A binder for this four helix bundle protein faced a mixed chemical problem. The site lay mostly along helices, where nonpolar side chains sat among arginines, glutamates and small polar residues. Covering the greasy patches meant also giving their polar neighbors either a partner or access to water. All structures and outcomes here were computational predictions, never checked by experiment.

Target sequence: MYQDLKVYQSAMGLCVVVYRITTGFPRIERFGLVSQMRRAAVSVSSNVAEGAERHSLKEQLRFYYIARGSITELKTQLDLSQRLGYICQDSVNVTNETYKLLNGLIRSVNYRIKQQAEPVTSNQ

Starting binder, a 72-residue minibinder: DEESEEEAKWMKQDLEEDIAMMRSQGLSKKVIKAVAKFLLEELEEEVEEKVDDDDVEEAIEELYELFDEALQ

Folding the sequences together gives this model.
């Protein structure tokens, strides 16, 4: 189940962090950075979950690539937030664990796709 | 008060937009419901921090109504 994936758990934790740090942003950012950053964080978690629910490995990758793009978007928004003085520099790196785990998952799925297309070993 | 009411309205809109985004991405109702329920719980905490005590219960009820209408 996708709830047991380390990348999903990390992505949900990232959502909590983003919701928490954006709570303190100025009200002028409510429909700007706050909304955009929260939506990017939600997109990571939701696309990881959806990918894990798909039976087709190629469909799984499509959703995982969307999730990875959302992490990159969020990283840029965190960098901007730091430059604007809304968060400290340490907070810019909160995406790092999720990004690493997602890349590992993508590599694993790509490997499985290769094995389906090219028989590796007969176990009979 | 007005500021408290604006915060509650904004949180409701934020949840609504997350659900709409997930639908536009073609995510299954099962996944949307699970993620939105998690977000609802996180928004409850923010409601308690940002919304006047007298209005907290109503603000939380409105978030749950949105969730039920959209996903139940």
């Amino acid at each position: 189940m996708y709830q047991d994936l380390k990348v999903y758990q990390s992505a949900m934790g990232l959502c909590v962090v983003v919701y928490r740090i954006t709570t303190g942003f100025p009200r002028i950012e409510r429909f700007g950075l706050v909304s955009q950053m929260r939506r990017a964080a939600v997109s990571v978690s939701s696309n990881v979950a959806e990918g894990a629910e798909r039976h087709s490995l190629k469909e799984q990758l499509r959703f995982y690539y969307i999730a990875r793009g959302s992490i990159t978007e969020l990283k840029t928004q965190l960098d901007l937030s730091q430059r604007l003085g809304y968060i400290c520099q340490d907070s810019v790196n909160v995406t790092n664990e999720t990004y690493k785990l997602l890349n590992g998952l993508i590599r694993s799925v790509n490997y499985r796709i290769k094995q389906q297309a090219e028989p590796v070993t007969s176990n009979q | 008060d007005e500021e408290s009411e604006e915060e509650a309205k904004w949180m409701k809109q934020d949840l609504e937009e997350d659900i709409a985004m997930m639908r536009s991405q073609g995510l299954s109702k099962k996944v949307i419901k699970a993620v939105a329920k998690f977000l609802l719980e996180e928004l409850e905490e923010e409601v308690e921090e940002k919304v006047d005590d007298d209005d907290v219960e109503e603000a939380i009820e409105e978030l749950y109504e949105l969730f039920d209408e959209a996903l139940q």

The binder met the target with its first two helices and the loop between them. Each trial made swaps in the parent, meaning the best design so far, and was judged against it.

The first trial was E3R+V35F. Binder Glu3 had formed a salt bridge with target Arg27, and binder Val35 had rested against target Ser46. When assessed, the variant was predicted to underperform the parent by far. Arg3 only grazed target Arg27, while Phe35 spread over target Tyr8, Met12, Ser45, Ser46 and Ala49. The binder's first helix lost contacts with target Arg38 and Val42. Charge repulsion or a ring wedging the partners apart could have been responsible.

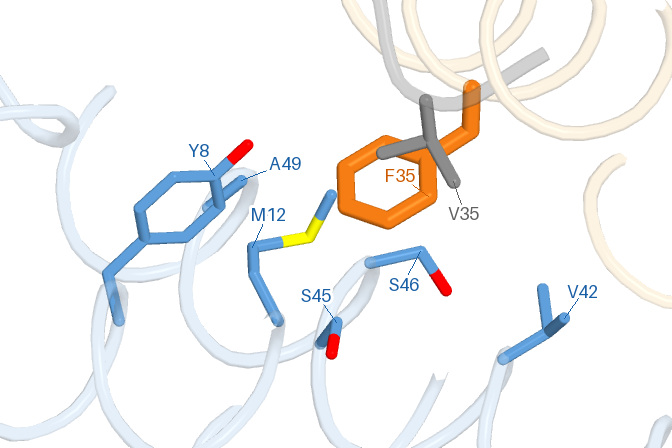
V35F near target Tyr8, Met12, Ser46 and Ala49, with the old side chain gray, the new one orange and target residues blue. These views use one predicted model apiece and draw its polar contacts as dashes; a bond that most other predictions lack is treated as absent in the text.

In S28V+F38W, binder Ser28 had hydrogen-bonded to target Glu50 through both backbone and side chain, and binder Phe38 had covered target Met12 and Val16. The prediction was a large regression. Val28 kept only the backbone bond, and Trp38 extended to target Cys15 and Tyr19, while binder Asp14 lost its salt bridge to target Arg39. The missing hydroxyl or the bulkier ring may have outweighed the added coverage.

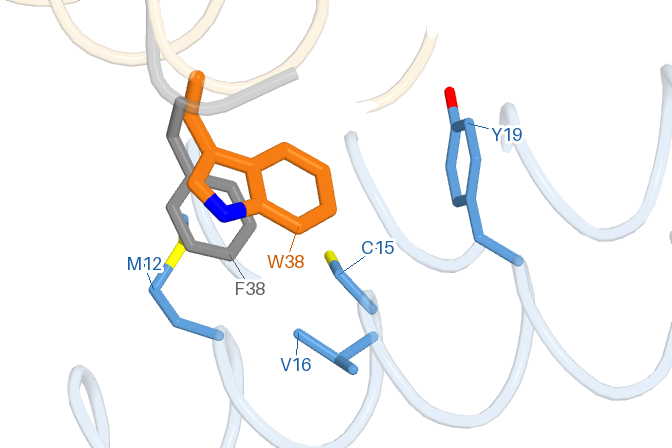
F38W beside target Met12, Cys15, Val16 and Tyr19.

G26E+F38Y changed binder Gly26, which had skimmed target Glu50 and Arg54, and binder Phe38, over target Met12 and Val16. This variant was expected to bind about as well as the parent. Glu26 gained a backbone hydrogen bond with target Arg54 and a salt bridge to target Arg62, and Tyr38 kept the old ring's partners. An exposed salt bridge often earns little, because water already serves both charges well.

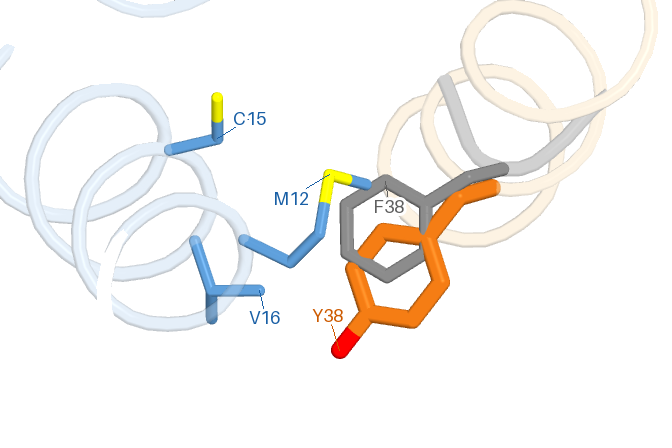
F38Y beside target Met12, Cys15 and Val16.

Next came Q13Y+D14Y. Binder Gln13 had brushed target Phe31, and binder Asp14 had paired with target Arg38 and Arg39. The swaps seemed neutral for predicted binding. Tyr13 leaned on target Phe31, while Tyr14 hydrogen-bonded to the backbone of target Arg30 and covered target Val34, Ser35 and Arg38. Binder Trp10 lost much of that same patch, so the contacts appeared mainly to have changed hands.

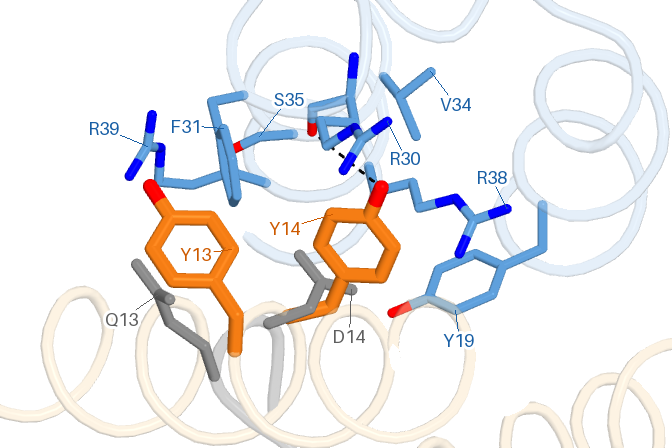
Q13Y+D14Y among target Arg30, Phe31, Val34, Ser35, Arg38 and Arg39.

F38V+E46Q replaced the binder's ring over target Met12 and Val16 and its glutamate paired with target Arg38. In the assessment, the variant performed like the parent. Val38 reached only target Met12, and Gln46 hydrogen-bonded to the backbone of target Tyr19 and lay against target Thr23. Either both swaps were tolerated or a gain masked a loss.

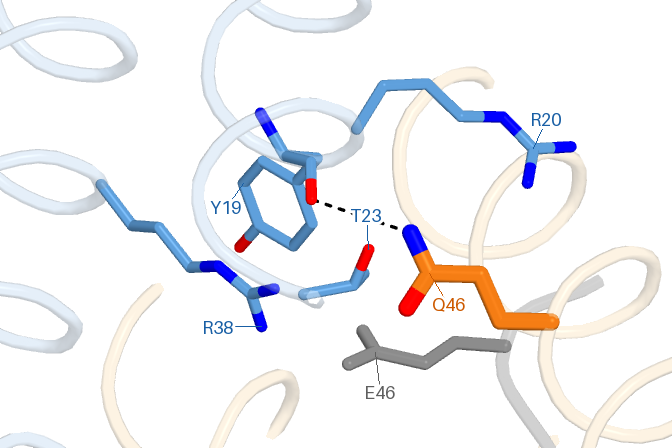
E46Q near target Tyr19, Arg20, Thr23 and Arg38.

E3M+F38I removed binder Glu3's salt bridge to target Arg27 along with binder Phe38, which had lain over target Met12 and Val16. The computed result was a steep regression. The binder could not be placed reliably, leaving no contacts to interpret. Both trials that replaced Glu3 had fared very poorly, hinting that its charge mattered, but neither changed it alone.

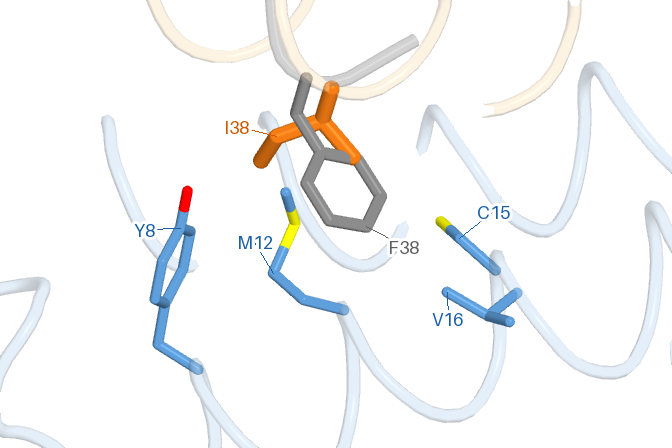
F38I laid onto the parent's pose, near target Tyr8, Met12, Cys15 and Val16.

In L39E+E49D, binder Leu39 had nestled against target Tyr19 and Val42, and binder Glu49 had paired with target Arg20. This variant was predicted to bind far worse, and no dependable arrangement of the complex emerged. Leu39 was the likelier source of trouble, since a carboxylate pressed against nonpolar surface gives up water with little compensation.

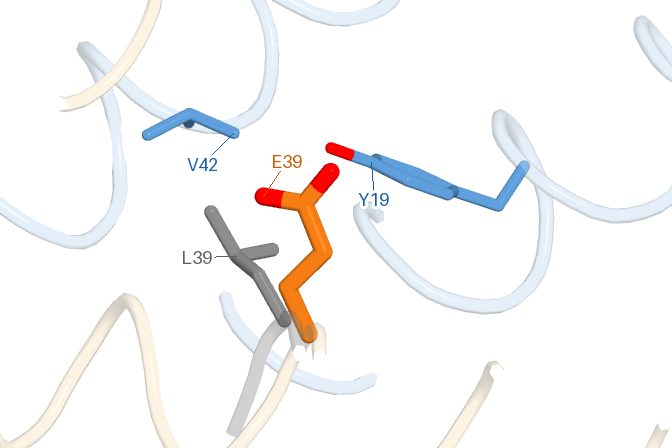
L39E laid onto the parent's pose, beside target Tyr19 and Val42.

V31I+E46Q altered binder Val31, which had touched target Ser46, Ala49 and Glu50, and binder Glu46, the partner of target Arg38. The pair seemed to help predicted binding, and it became the new parent. Ile31 kept the valine's contacts and reached target Tyr2 and Glu53, while Gln46 only skirted the target. The extra carbon plausibly filled spare room. That E46Q had brought no net gain beside F38V also pointed toward Ile31, without isolating it.

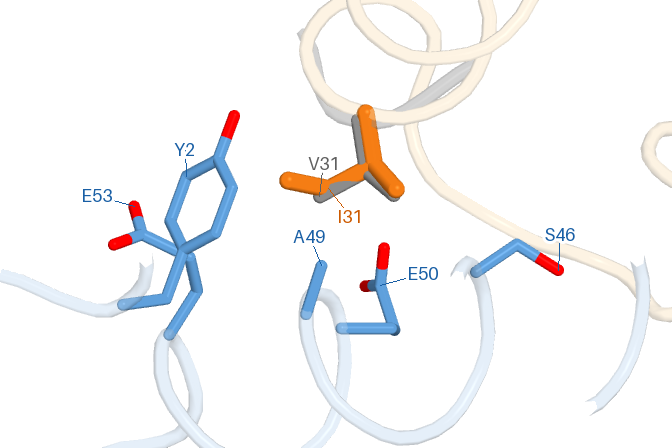
V31I among target Tyr2, Ser46, Ala49, Glu50 and Glu53.

E17W+I31K followed. Binder Glu17 had hydrogen-bonded to target Ser35 and paired with target Arg39, and binder Ile31 had sat among target Tyr2, Ser46, Ala49, Glu50 and Glu53. The variant was computed to fall far short of the parent, with its position on the target unresolved. Tryptophan could not replace the salt bridge, and lysine may have been costly to bury despite the nearby glutamates.

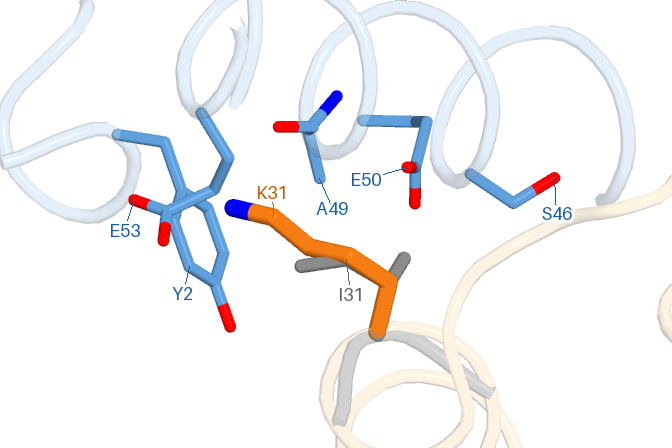
I31K laid onto the parent's pose, among target Tyr2, Ser46, Ala49, Glu50 and Glu53.

In W10F+E49Q, binder Trp10 had lain against target Arg30, Phe31, Val34 and Arg38, whereas binder Glu49 by now had no steady partner. The prediction showed no real change. Phe10 kept all but target Arg38, and Gln49 remained unengaged. The smaller ring apparently covered the useful part of the patch.

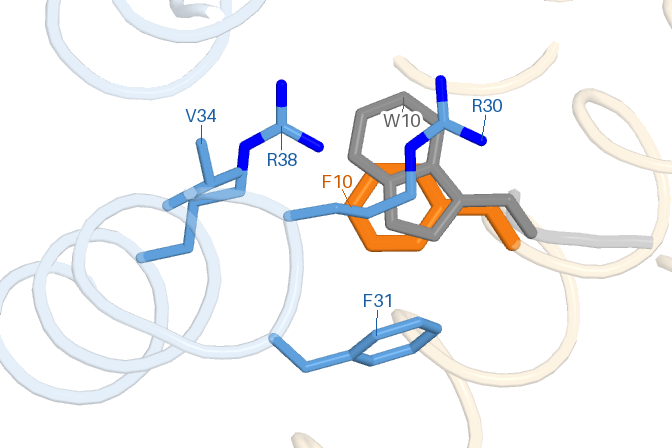
W10F beside target Arg30, Phe31, Val34 and Arg38.

F38L+E45D trimmed binder Phe38, over target Met12 and Val16, and binder Glu45, paired with target Arg20. This variant was expected to bind worse. Leu38 touched only target Met12, and the shorter Asp45 hardly reached target Arg20. Valine at binder position 38 had also lost target Val16 without a net penalty, so the broken salt bridge may have contributed.

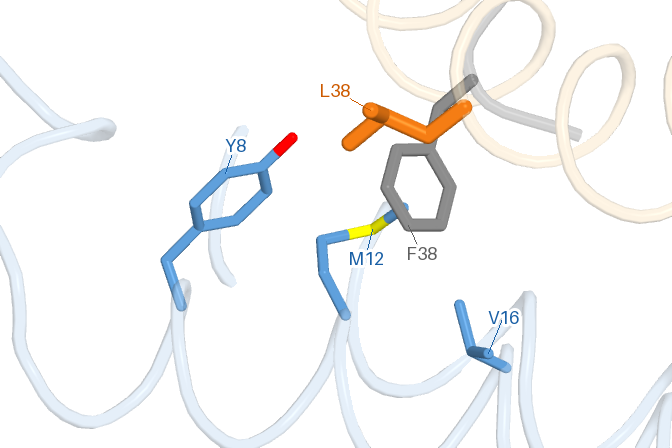
F38L near target Tyr8, Met12 and Val16.

In Q25S+K50L, binder Gln25 had hydrogen-bonded to target Ser43 and Asn47, while binder Lys50 had only grazed target Thr23. The swaps seemed to hurt predicted binding badly, and no trustworthy placement was found. Serine was probably too short to span the gap that glutamine had bridged, although Leu50 could not be cleared.

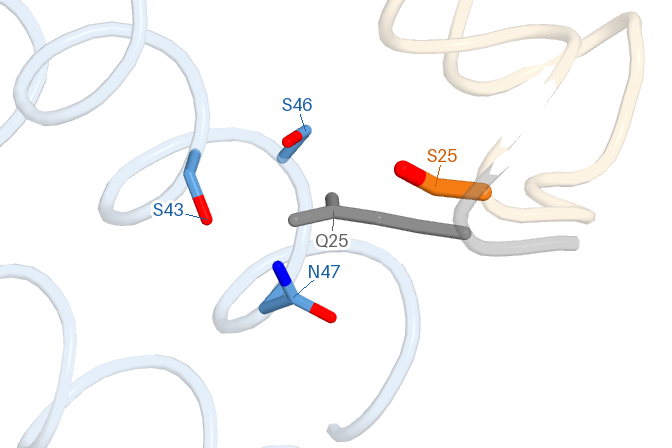
Q25S laid onto the parent's pose, near target Ser43, Ser46 and Asn47.

I31G+L39I changed binder Ile31, seated around target Ala49, and binder Leu39, against target Tyr19 and Val42. The variant was predicted to underperform the parent severely, and its docking was too uncertain to read. Glycine offers no side chain and tends to destabilize helices, making it the stronger suspect.

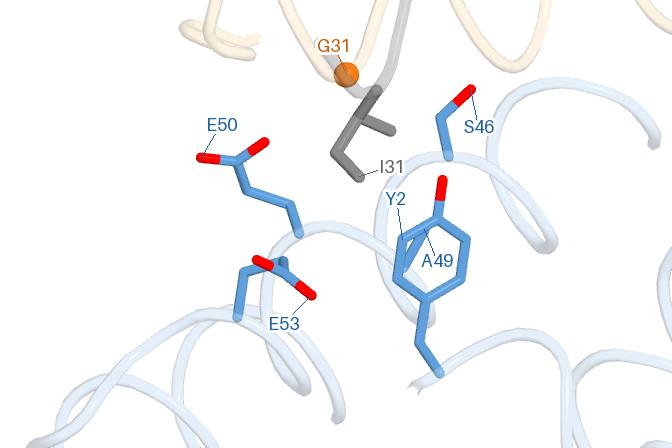
I31G laid onto the parent's pose, among target Tyr2, Ser46, Ala49, Glu50 and Glu53.

In D18E+E42M, binder Asp18 had hydrogen-bonded to target Tyr19, paired with target Arg39 and touched target Val42. Binder Glu42 had lain against target Tyr19 and formed a salt bridge with target Arg20. The computed outcome was a regression. Glu18 merely rested against target Arg39, and Met42 covered target Val16 and Tyr19 without the salt bridge. Binder Asp14 also lost target Arg39, suggesting a disturbed polar network.

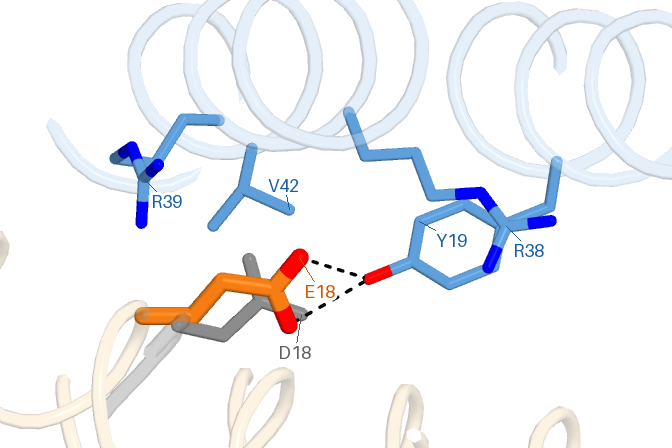
D18E near target Tyr19, Arg38, Arg39 and Val42.

W10F+D18N changed binder Trp10, on the patch around target Phe31, and binder Asp18, among target Tyr19, Arg39 and Val42. This variant was predicted to bind better and became the parent. Phe10 covered target Arg30, Phe31 and Val34. Asn18 gave up the salt bridge but kept target Tyr19 and Val42, and binder Asp14 gained a hydrogen bond to that tyrosine. Since W10F had been neutral beside E49Q, Asn18 was the likelier contributor, perhaps because an amide is cheaper to bury than a carboxylate of the same length.

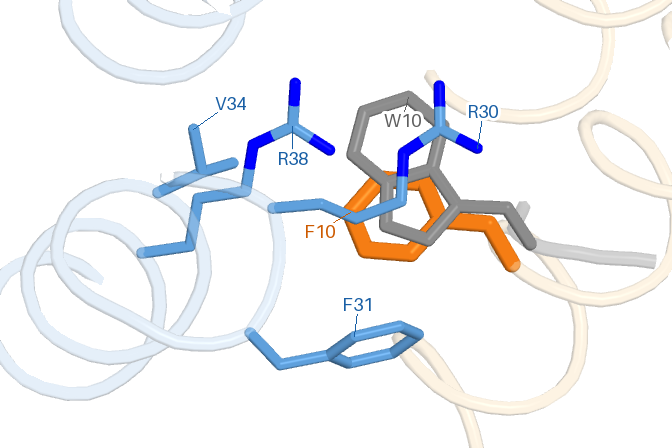
W10F beside target Arg30, Phe31, Val34 and Arg38.

In K30R+L39I, binder Lys30 had paired with target Glu53, and binder Leu39 had touched target Tyr19 and Val42. The swaps seemed neutral for predicted binding. Both new residues kept those contacts, though binder Phe10 slipped off target Val34. Isoleucine's acceptance here strengthened the case against glycine in I31G+L39I.

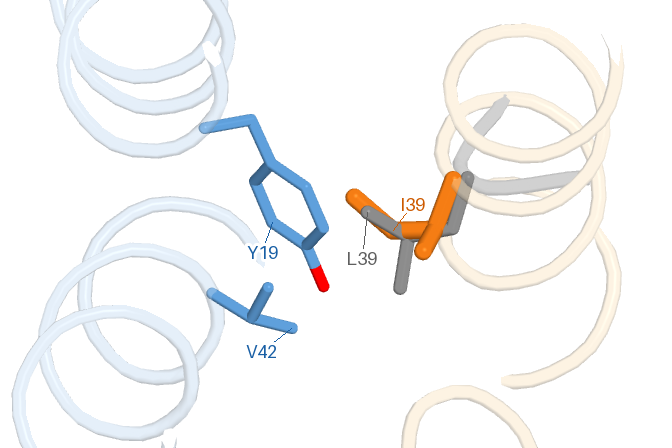
L39I beside target Tyr19 and Val42.

K30R+A34S changed binder Lys30, the partner of target Glu53, and binder Ala34, which had brushed target Tyr2. The variant was computed to perform like the parent. The arginine preserved the salt bridge, and Ser34 hydrogen-bonded to target Tyr2. That bond may simply have replaced one with water.

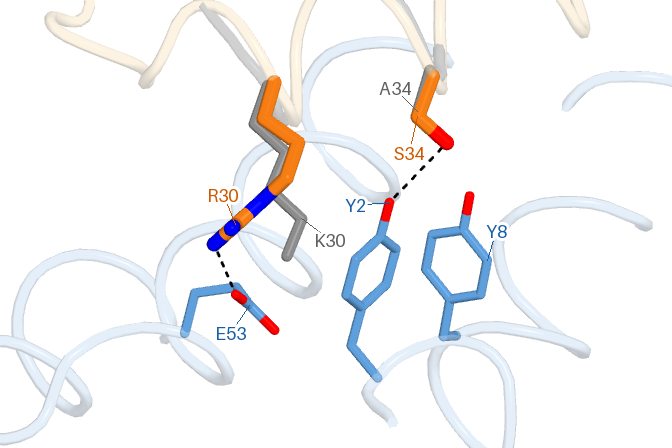
K30R+A34S near target Tyr2, Tyr8 and Glu53.

In F10M+V35T, binder Phe10 had covered target Arg30, Phe31 and Val34, and binder Val35 had rested on target Ser46. The prediction was essentially unchanged. Met10 retained target Arg30 and Phe31, Thr35 stayed on target Ser46, and binder Gln46 gained a hydrogen bond to target Arg38. Methionine apparently supplied enough nonpolar surface, and threonine matched valine's shape.

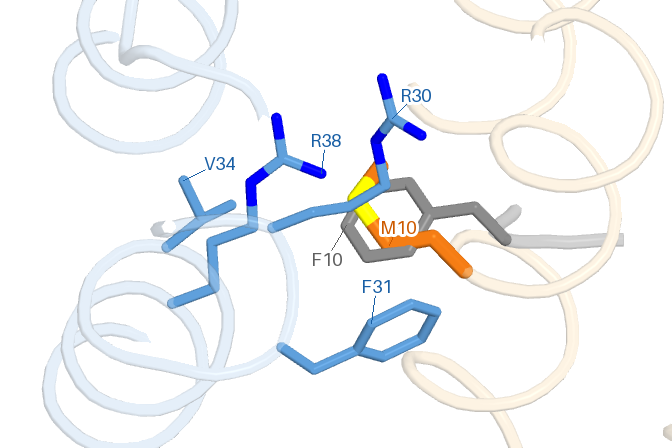
F10M beside target Arg30, Phe31, Val34 and Arg38.

The best design overall carried W10F+D18N+V31I+E46Q. It was predicted to bind far better than the starting binder, with a confidently modelled interface.

Final sequence: DEESEEEAKFMKQDLEENIAMMRSQGLSKKIIKAVAKFLLEELEEQVEEKVDDDDVEEAIEELYELFDEALQ

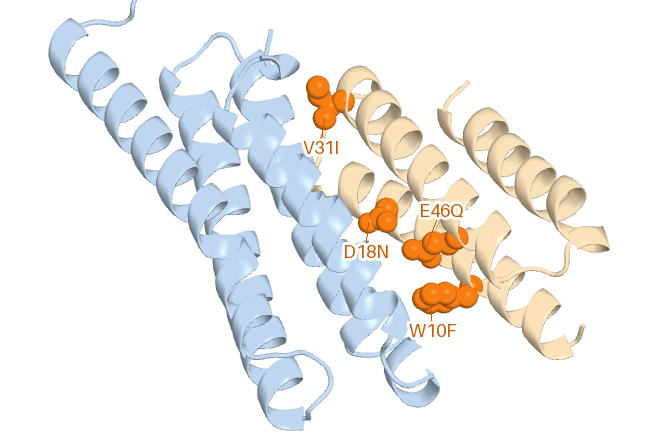
The whole final complex, with the target pale blue, the binder pale orange and side chains that differ from the start as orange spheres.

The predictions favored nonpolar side chains of fitting size: isoleucine at binder position 31 near target Ala49, leucine or isoleucine at 39 against target Tyr19 and Val42, and phenylalanine at 10 by target Phe31, where methionine also served. Binder position 35 accepted compact valine or threonine. Position 38, over target Met12 and Val16, accepted phenylalanine or tyrosine, with mixed results for other shapes. Binder Met21, Met22 and Leu27 completed the nonpolar contact but were never varied.

Among polar contacts, the predictions favored binder Asn18 and Asp14 at target Tyr19, binder Gln25 reaching target Ser43 and Asn47, and binder Ser28 at target Glu50. Acids on the binder's first helix complemented the target's arginines, and lysine or arginine at binder position 30 met target Glu53.

Because swaps came in pairs, the warnings were inferences. The predictions argued against charge at binder positions 31 and 39, glycine at 31, a large ring at 35, and the loss of Glu3, Glu17 or Gln25. They favored a close fit with polar partners preserved over simply adding bulk or contacts.